An antibody approaching this site on elongation factor 1-beta, from Thermoprotei, faces a mixed chemical problem. Acidic and basic side chains lie close together on the target's strands, while the adjoining loops offer proline and tyrosine rings and exposed backbone. The binder must satisfy the charges and fit the loops at once.

The target sequence is: MGKLVVIIKVFPKDININLDNLVETIRKNLPSYYEIKKYEKVPIAFGLSALVLSITMPEDVKGGTEELENLIRNLGEVSEVNVEYVSRI

The starting antibody Fv is: VH: EVQLQQSGAELVRAGSSVKMSCKASGYTFTDYAMNWVKQRPGQGLEWIGYIDPEDDFTKYNEKFKGKTTLTVDKSSSTAYMQLRSLTSEDSAVYFCARALTEEYPGYFGYWGQGTTLTVSS VL: DISMTQGTSSLSARLGDRVTISCRASQDVSNYLNWYQQKPDGTVSLLIYYADNLQSGVPSRFSGSGSGTDYSLTISTLEQEDIATYFCQQDYRHPLTFGGGTKLEIK

Predicted complex (target, then binder):
Amino acid sequence: MGKLVVIIKVFPKDININLDNLVETIRKNLPSYYEIKKYEKVPIAFGLSALVLSITMPEDVKGGTEELENLIRNLGEVSEVNVEYVSRI
Amino acid sequence: EVQLQQSGAELVRAGSSVKMSCKASGYTFTDYAMNWVKQRPGQGLEWIGYIDPEDDFTKYNEKFKGKTTLTVDKSSSTAYMQLRSLTSEDSAVYFCARALTEEYPGYFGYWGQGTTLTVSS
Amino acid sequence: DISMTQGTSSLSARLGDRVTISCRASQDVSNYLNWYQQKPDGTVSLLIYYADNLQSGVPSRFSGSGSGTDYSLTISTLEQEDIATYFCQQDYRHPLTFGGGTKLEIK
Repeated sequence: MGKLVVIIKVFPKDININLDNLVETIRKNLPSYYEIKKYEKVPIAFGLSALVLSITMPEDVKGGTEELENLIRNLGEVSEVNVEYVSRI
Repeated sequence: EVQLQQSGAELVRAGSSVKMSCKASGYTFTDYAMNWVKQRPGQGLEWIGYIDPEDDFTKYNEKFKGKTTLTVDKSSSTAYMQLRSLTSEDSAVYFCARALTEEYPGYFGYWGQGTTLTVSS
Repeated sequence: DISMTQGTSSLSARLGDRVTISCRASQDVSNYLNWYQQKPDGTVSLLIYYADNLQSGVPSRFSGSGSGTDYSLTISTLEQEDIATYFCQQDYRHPLTFGGGTKLEIK
């Protein structure tokens, strides 16, 4: 069974959200079979940046990336998530 | 057959460092995470962290950040764990354990025999 | 951190007995719950993964059950070689955590 690399963009609710802290909150709320390999902060508007996460996951997770997206989207600090890219590795 | 051969017992002074090894055979070393586990008498098992030999990615239990460093040597199929600033709390048996599958690093499918560390004052 | 509680640290049973070892997680681990056996010589091996999957080579008298926060390992008919300490472990959330162990003895 193989793994996927998922590139996911995470939009915070407002400019007051510390993105490094948001990454740690995401790590604490994800099952252990998701691993954030790296992240970067990308400007999207004046004073507002999004997180771009590189995440590995098992390819056999039911529903593909849906669980990952929902777990992140349901955090109070998050307004929206977009999957940008999915690749087998 | 998968085998994990750990280095021999260590007796070291408090305040020093030690580096122990886990030599893997019987599989493609870079395909599976290598976990490390601490066992103190009467205190059960504690997960230290893992290293992915493919890209050297490490994940540590927060309790062991600063205390431990995990590395690999791909050419010798060997994982290493270094412990620094040793105290009596570090006296334990340390196991390496390979993940059962590539995609689930937390299933400890194969275990080394353990390395006993004794820290003297 | 998810704490894992094995309610009994030591358990005595007779050969042929049905033995059940319990494990409780402080929160739901969604069947990401494994069982390990440590023999008296210190050797550790995987018995059960994902709550109820028997690892290759493990005798069929071993079984796992449970869900949510409550899990069990059962030995249907205790044999001499089953003298060991048994640990549960969750792999649902980092840090990965183990129960305190249950030492099984023959009386």

Numbering runs sequentially along each chain. All structures and binding changes described here are predicted by a model rather than measured. Each candidate makes one change to the running best, initially the starting Fv, and is compared with it.

The first candidate is heavy-chain E102M, in CDR-H3, where the glutamate only grazes target M1 and K3. It ranks far lower. The model finds no reliable binding pose, and such faint original contacts do not explain the loss.

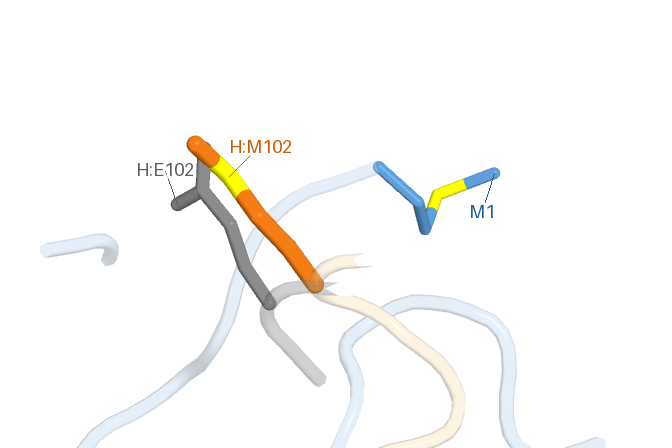
Heavy-chain E102M is overlaid on the earlier pose near target M1, with the old side chain gray, the new one orange and the target blue. Throughout, dashed lines are the polar contacts of just the one model drawn; some don't hold up in repeat predictions, and the text doesn't count them.

Heavy-chain D52Y replaces a CDR-H2 aspartate that forms salt bridges with target K3 and K37. Predicted affinity is much lower, and again the Fv cannot be placed with confidence. A bulky, neutral ring is probably a poor substitute for a compact carboxylate between lysines.

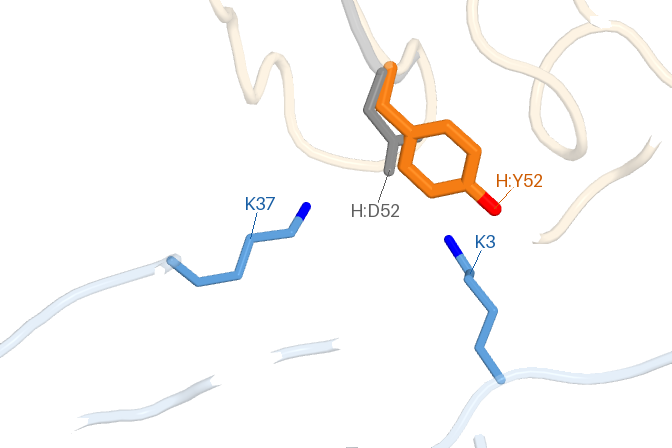
Heavy-chain D52Y is overlaid on the earlier pose beside target K3 and K37.

Heavy-chain F57Y adds a hydroxyl to a CDR-H2 ring that rests against target E35 and K37. The change is predicted to impair binding severely. The tyrosine hydrogen-bonds to target R27 and E35, but salt bridges from heavy-chain D52 to target K3 and heavy-chain K59 to target E35 disappear. Accommodating the hydroxyl seems to disturb the surrounding charge pairs.

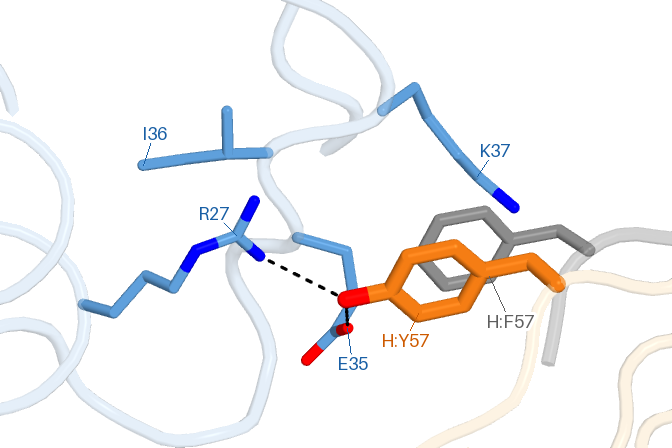
Heavy-chain F57Y is shown with target R27, E35, I36 and K37.

In CDR-L3, light-chain D91F alters a residue that hydrogen-bonds to target S32 through its backbone. This candidate ranks worse. The bond survives, so the contacts leave the result unexplained.

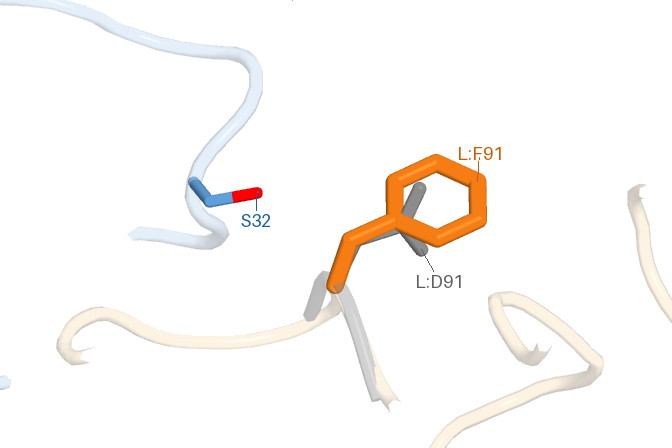
Light-chain D91F is shown with target S32.

Light-chain R93F, in the same loop, removes an arginine that hydrogen-bonds to the backbone of target K28. Predicted affinity is higher, and this becomes the running best. The phenylalanine lies against target N29, L30 and P31. Covering this stretch with a rigid, nonpolar ring is probably worth more than a hydrogen bond from a flexible side chain.

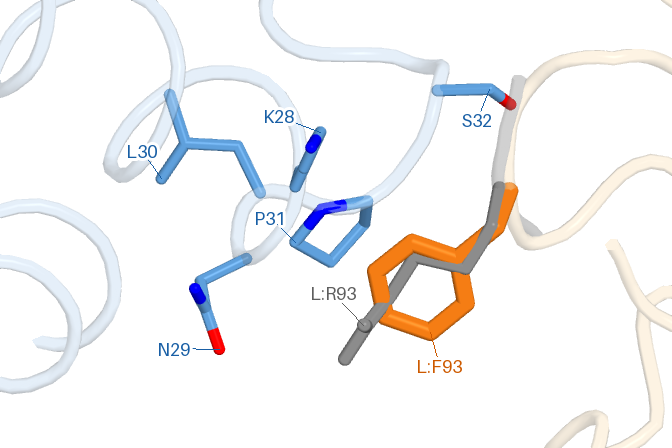
Light-chain R93F is shown with target K28 through S32.

Heavy-chain E103S shortens a CDR-H3 glutamate that touches target K3 and P58 and sits near the like charge of target D60. The change is predicted to be neutral and is not kept. Serine still meets target P58 and hydrogen-bonds to the backbone of target G2, suggesting that a small polar group can stand in for the acid.

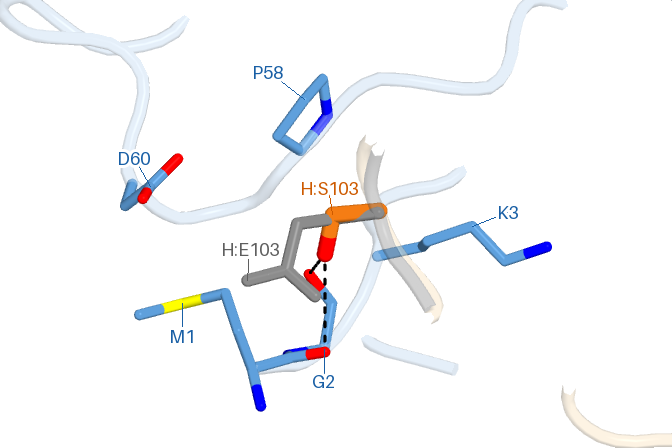
Heavy-chain E103S is shown with target M1, G2, K3, P58 and D60.

Light-chain Y92L replaces a CDR-L3 ring that contacts target P31 and Y33, at a position whose backbone hydrogen-bonds to that of target S32. It ranks lower. Leucine preserves that bond and the proline contact but misses target Y33, and light-chain F93 loses touch with target N29. The broader aromatic side chain seems better able to span the loop.

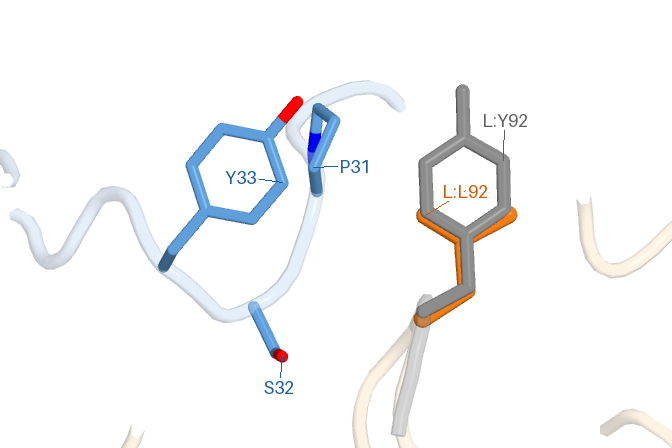
Light-chain Y92L is shown with target P31, S32 and Y33.

Light-chain Y32F removes the hydroxyl from a CDR-L1 tyrosine lying against target Y33. Predicted affinity is essentially unchanged, and the running best keeps its tyrosine. The ring contact persists, so the hydroxyl appears dispensable. So does the contact between light-chain F93 and target N29, which is lost here too.

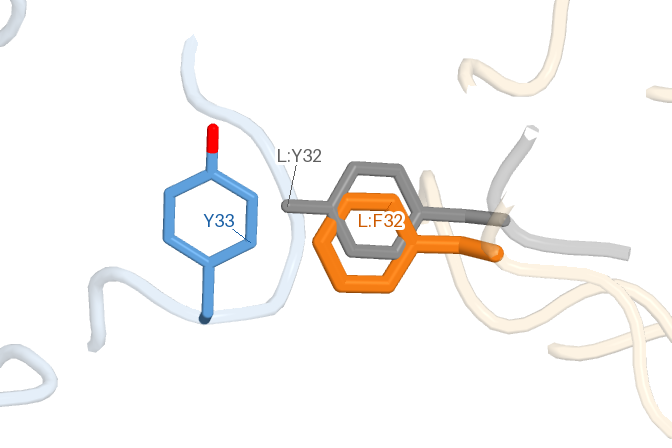
Light-chain Y32F is shown with target Y33.

Light-chain H94R changes a CDR-L3 histidine that sits against target S32. This is predicted to be strongly deleterious. Arginine keeps that contact, hydrogen-bonds to the serine's backbone and forms a salt bridge with target E35, while heavy-chain K59 loses its own bridge to that glutamate. The new cation may be competing for an acid that already has a partner.

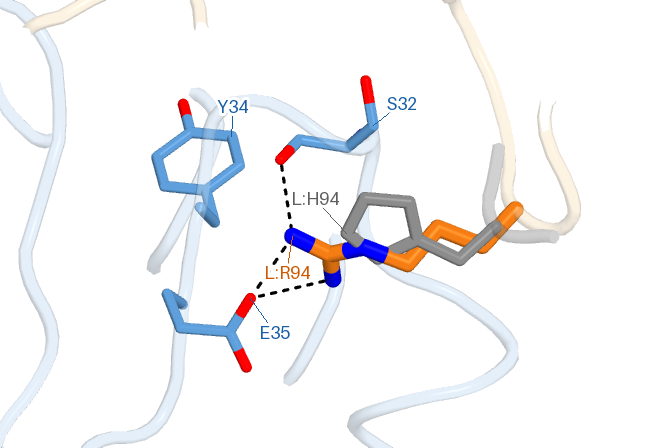
Light-chain H94R is shown with target S32, Y34 and E35.

Heavy-chain K59R exchanges the CDR-H2 lysine that leans on target E35 and pairs with its charge, close to the positive target R27. The candidate ranks higher and becomes the running best. The salt bridge and the nearby like charge both remain, while light-chain F93 slips off target N29. The contacts show no clear gain, though arginine's broad guanidinium group may engage the carboxylate more favorably.

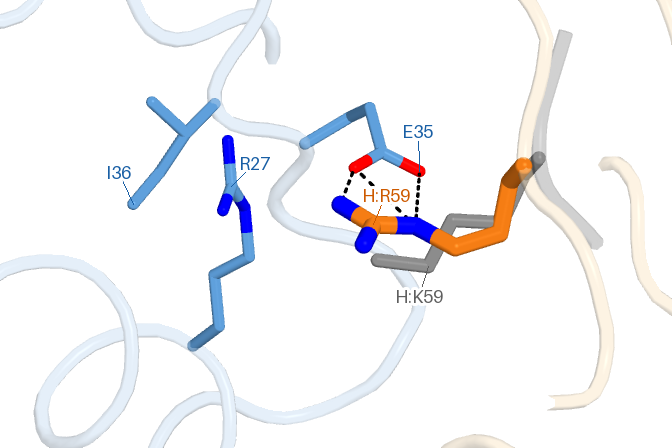
Heavy-chain K59R is shown with target R27, E35 and I36.

Heavy-chain E103Y replaces the glutamate near target D60, which now touches target M1 and P58 and hydrogen-bonds to the M1 backbone. Predicted affinity is far lower. Tyrosine contacts target M1, G2, K3 and P58, but the hydrogen bond is gone. Given that serine is tolerated, bulk and the lost backbone bond are likelier causes than the missing charge.

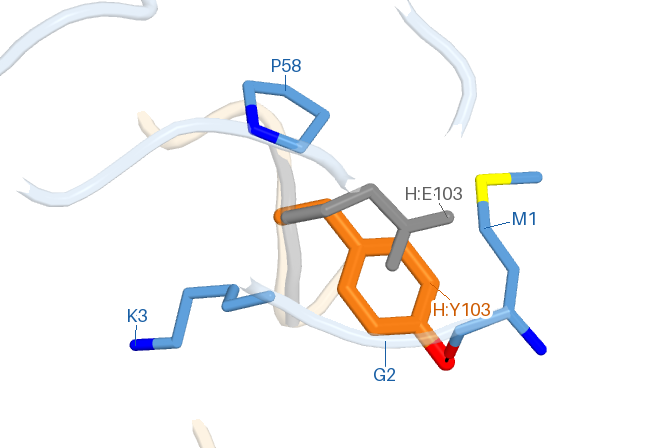
Heavy-chain E103Y is shown with target M1, G2, K3 and P58.

Heavy-chain F57V puts a small, branched side chain in place of the ring on target E35 and K37. It is predicted to impair binding. Valine reaches both residues, and heavy-chain R59 and E103 gain contacts with target R27 and K3, respectively. These apparently cannot make up for the ring's larger surface.

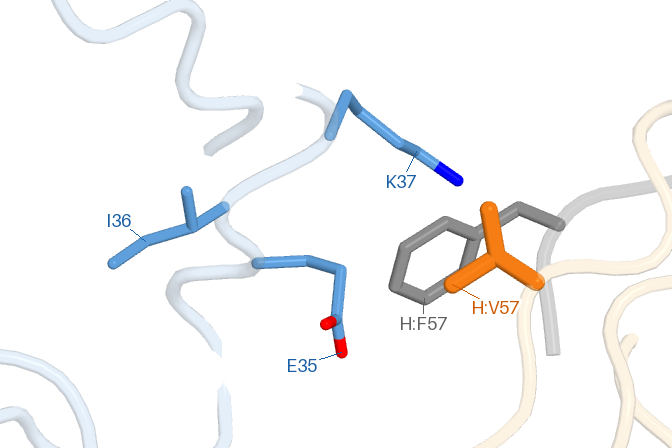
Heavy-chain F57V is shown with target E35, I36 and K37.

Heavy-chain E103L offers an aliphatic replacement for the glutamate that bonds to the target M1 backbone and touches target P58. It ranks far worse. Leucine lies along target M1, G2 and K3 but makes neither of those interactions, although heavy-chain R59 gains packing against target E35. As with tyrosine, relief from the like charge of target D60 seems not to repay the lost backbone bond.

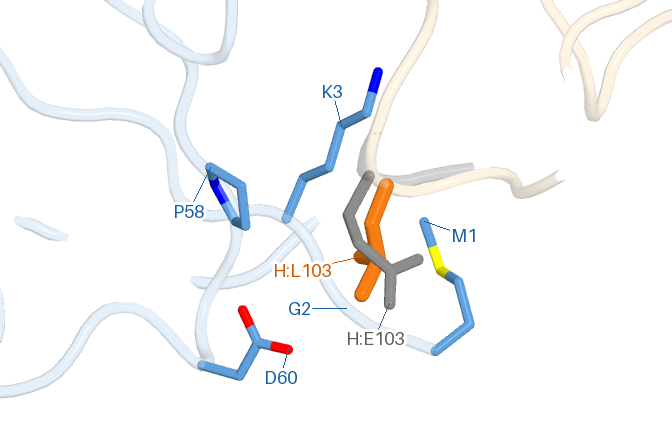
Heavy-chain E103L is shown with target M1, G2, K3, P58 and D60.

Light-chain L96F enlarges a CDR-L3 residue that scarcely reaches target S32. The change is predicted to improve binding and joins the running best. The ring now presses against the serine, probably filling space that leucine leaves open. Elsewhere, heavy-chain E103 contacts target K3, and heavy-chain framework residue E62 comes near the like-charged target E24.

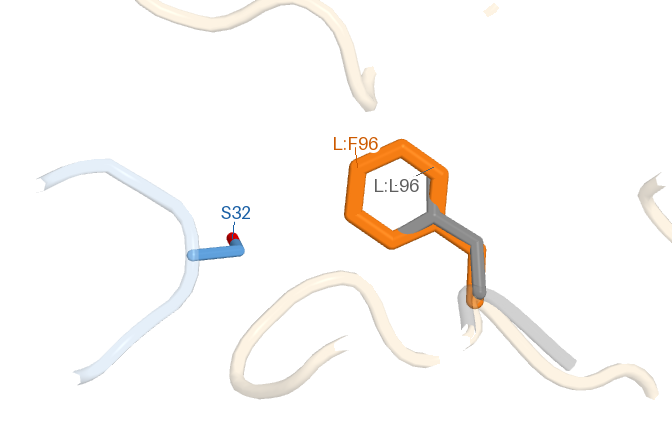
Light-chain L96F is shown with target S32.

Heavy-chain R59K restores lysine where arginine now bridges to target E35 and lies against target R27. The candidate ranks lower. Lysine keeps the salt bridge and stays near target R27 without packing on it, while heavy-chain E62 moves away from target E24. Arginine's flat group may provide contact that offsets the neighboring positive charge.

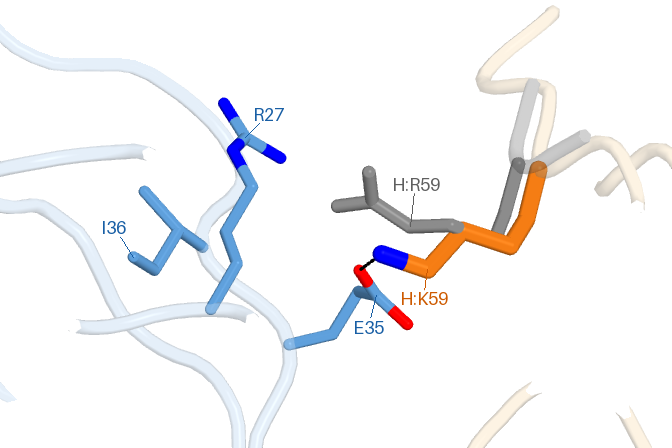
Heavy-chain R59K is shown with target R27, E35 and I36.

Heavy-chain R59G removes the side chain that engages target E35 and R27 altogether. Predicted affinity is lower. Glycine makes no lasting contact, heavy-chain Y50 loses its hydrogen bond to target E35, and heavy-chain F57 lifts off the strand. Heavy-chain D52 ends up near the like charge of target E35, and new CDR-H3 contacts do not compensate. The long, basic side chain seems to help organize its neighbors.

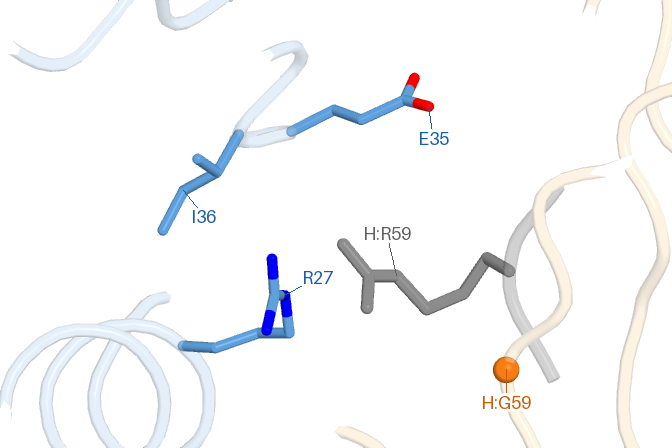
Heavy-chain R59G is shown with target R27, E35 and I36.

Heavy-chain F57T substitutes a small polar residue for the ring covering target E35 and K37. It is predicted to be deleterious. Threonine hydrogen-bonds to target K37 but gives up the packing, and heavy-chain E62 draws away from target E24. Together with tyrosine and valine, this suggests that the position suits a broad, wholly nonpolar side chain.

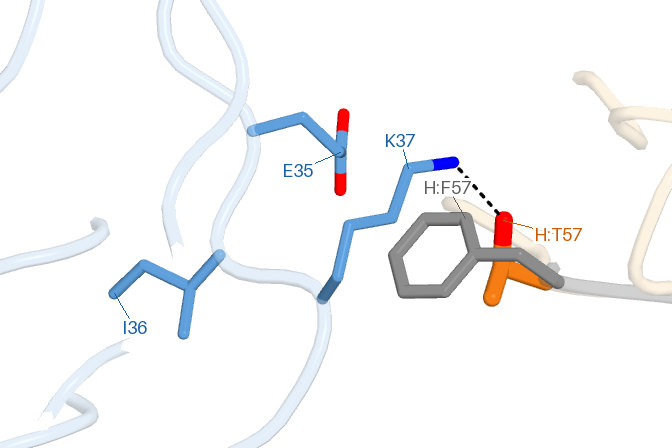
Heavy-chain F57T is shown with target E35, I36 and K37.

The best design overall carries light-chain R93F and L96F with heavy-chain K59R. It ranks far higher than the starting Fv, and its interface is predicted with confidence.

Its sequence is: VH: EVQLQQSGAELVRAGSSVKMSCKASGYTFTDYAMNWVKQRPGQGLEWIGYIDPEDDFTRYNEKFKGKTTLTVDKSSSTAYMQLRSLTSEDSAVYFCARALTEEYPGYFGYWGQGTTLTVSS VL: DISMTQGTSSLSARLGDRVTISCRASQDVSNYLNWYQQKPDGTVSLLIYYADNLQSGVPSRFSGSGSGTDYSLTISTLEQEDIATYFCQQDYFHPFTFGGGTKLEIK

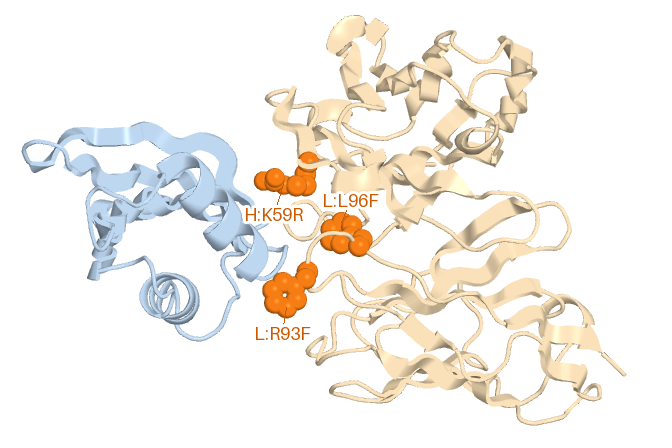
The final complex has the target in pale blue, the binder in pale orange and the changed side chains as orange spheres.

Along the target loop from L30 to Y33, the predictions favor aromatic rings at light-chain positions 92, 93 and 96. Either tyrosine or phenylalanine serves at light-chain 32, while light-chain D91 and H94 are best retained.

On the target strand, they favor organized charge pairing: heavy-chain D52 and D55 facing target K37, heavy-chain R59 and Y50 engaging target E35, and heavy-chain F57 covering both. Near the target's N-terminus, they favor keeping heavy-chain E102 and a polar residue, glutamate or serine, at heavy-chain 103, beside the heavy-chain Y104 that contacts target Y33, P58 and D60.

The predictions argue against large, mostly nonpolar residues at heavy-chain 52, 102 and 103, a hydroxyl or smaller side chain at heavy-chain 57, and a competing cation at light-chain 94. On this surface, a new polar bond is a poor trade when it displaces an existing salt bridge.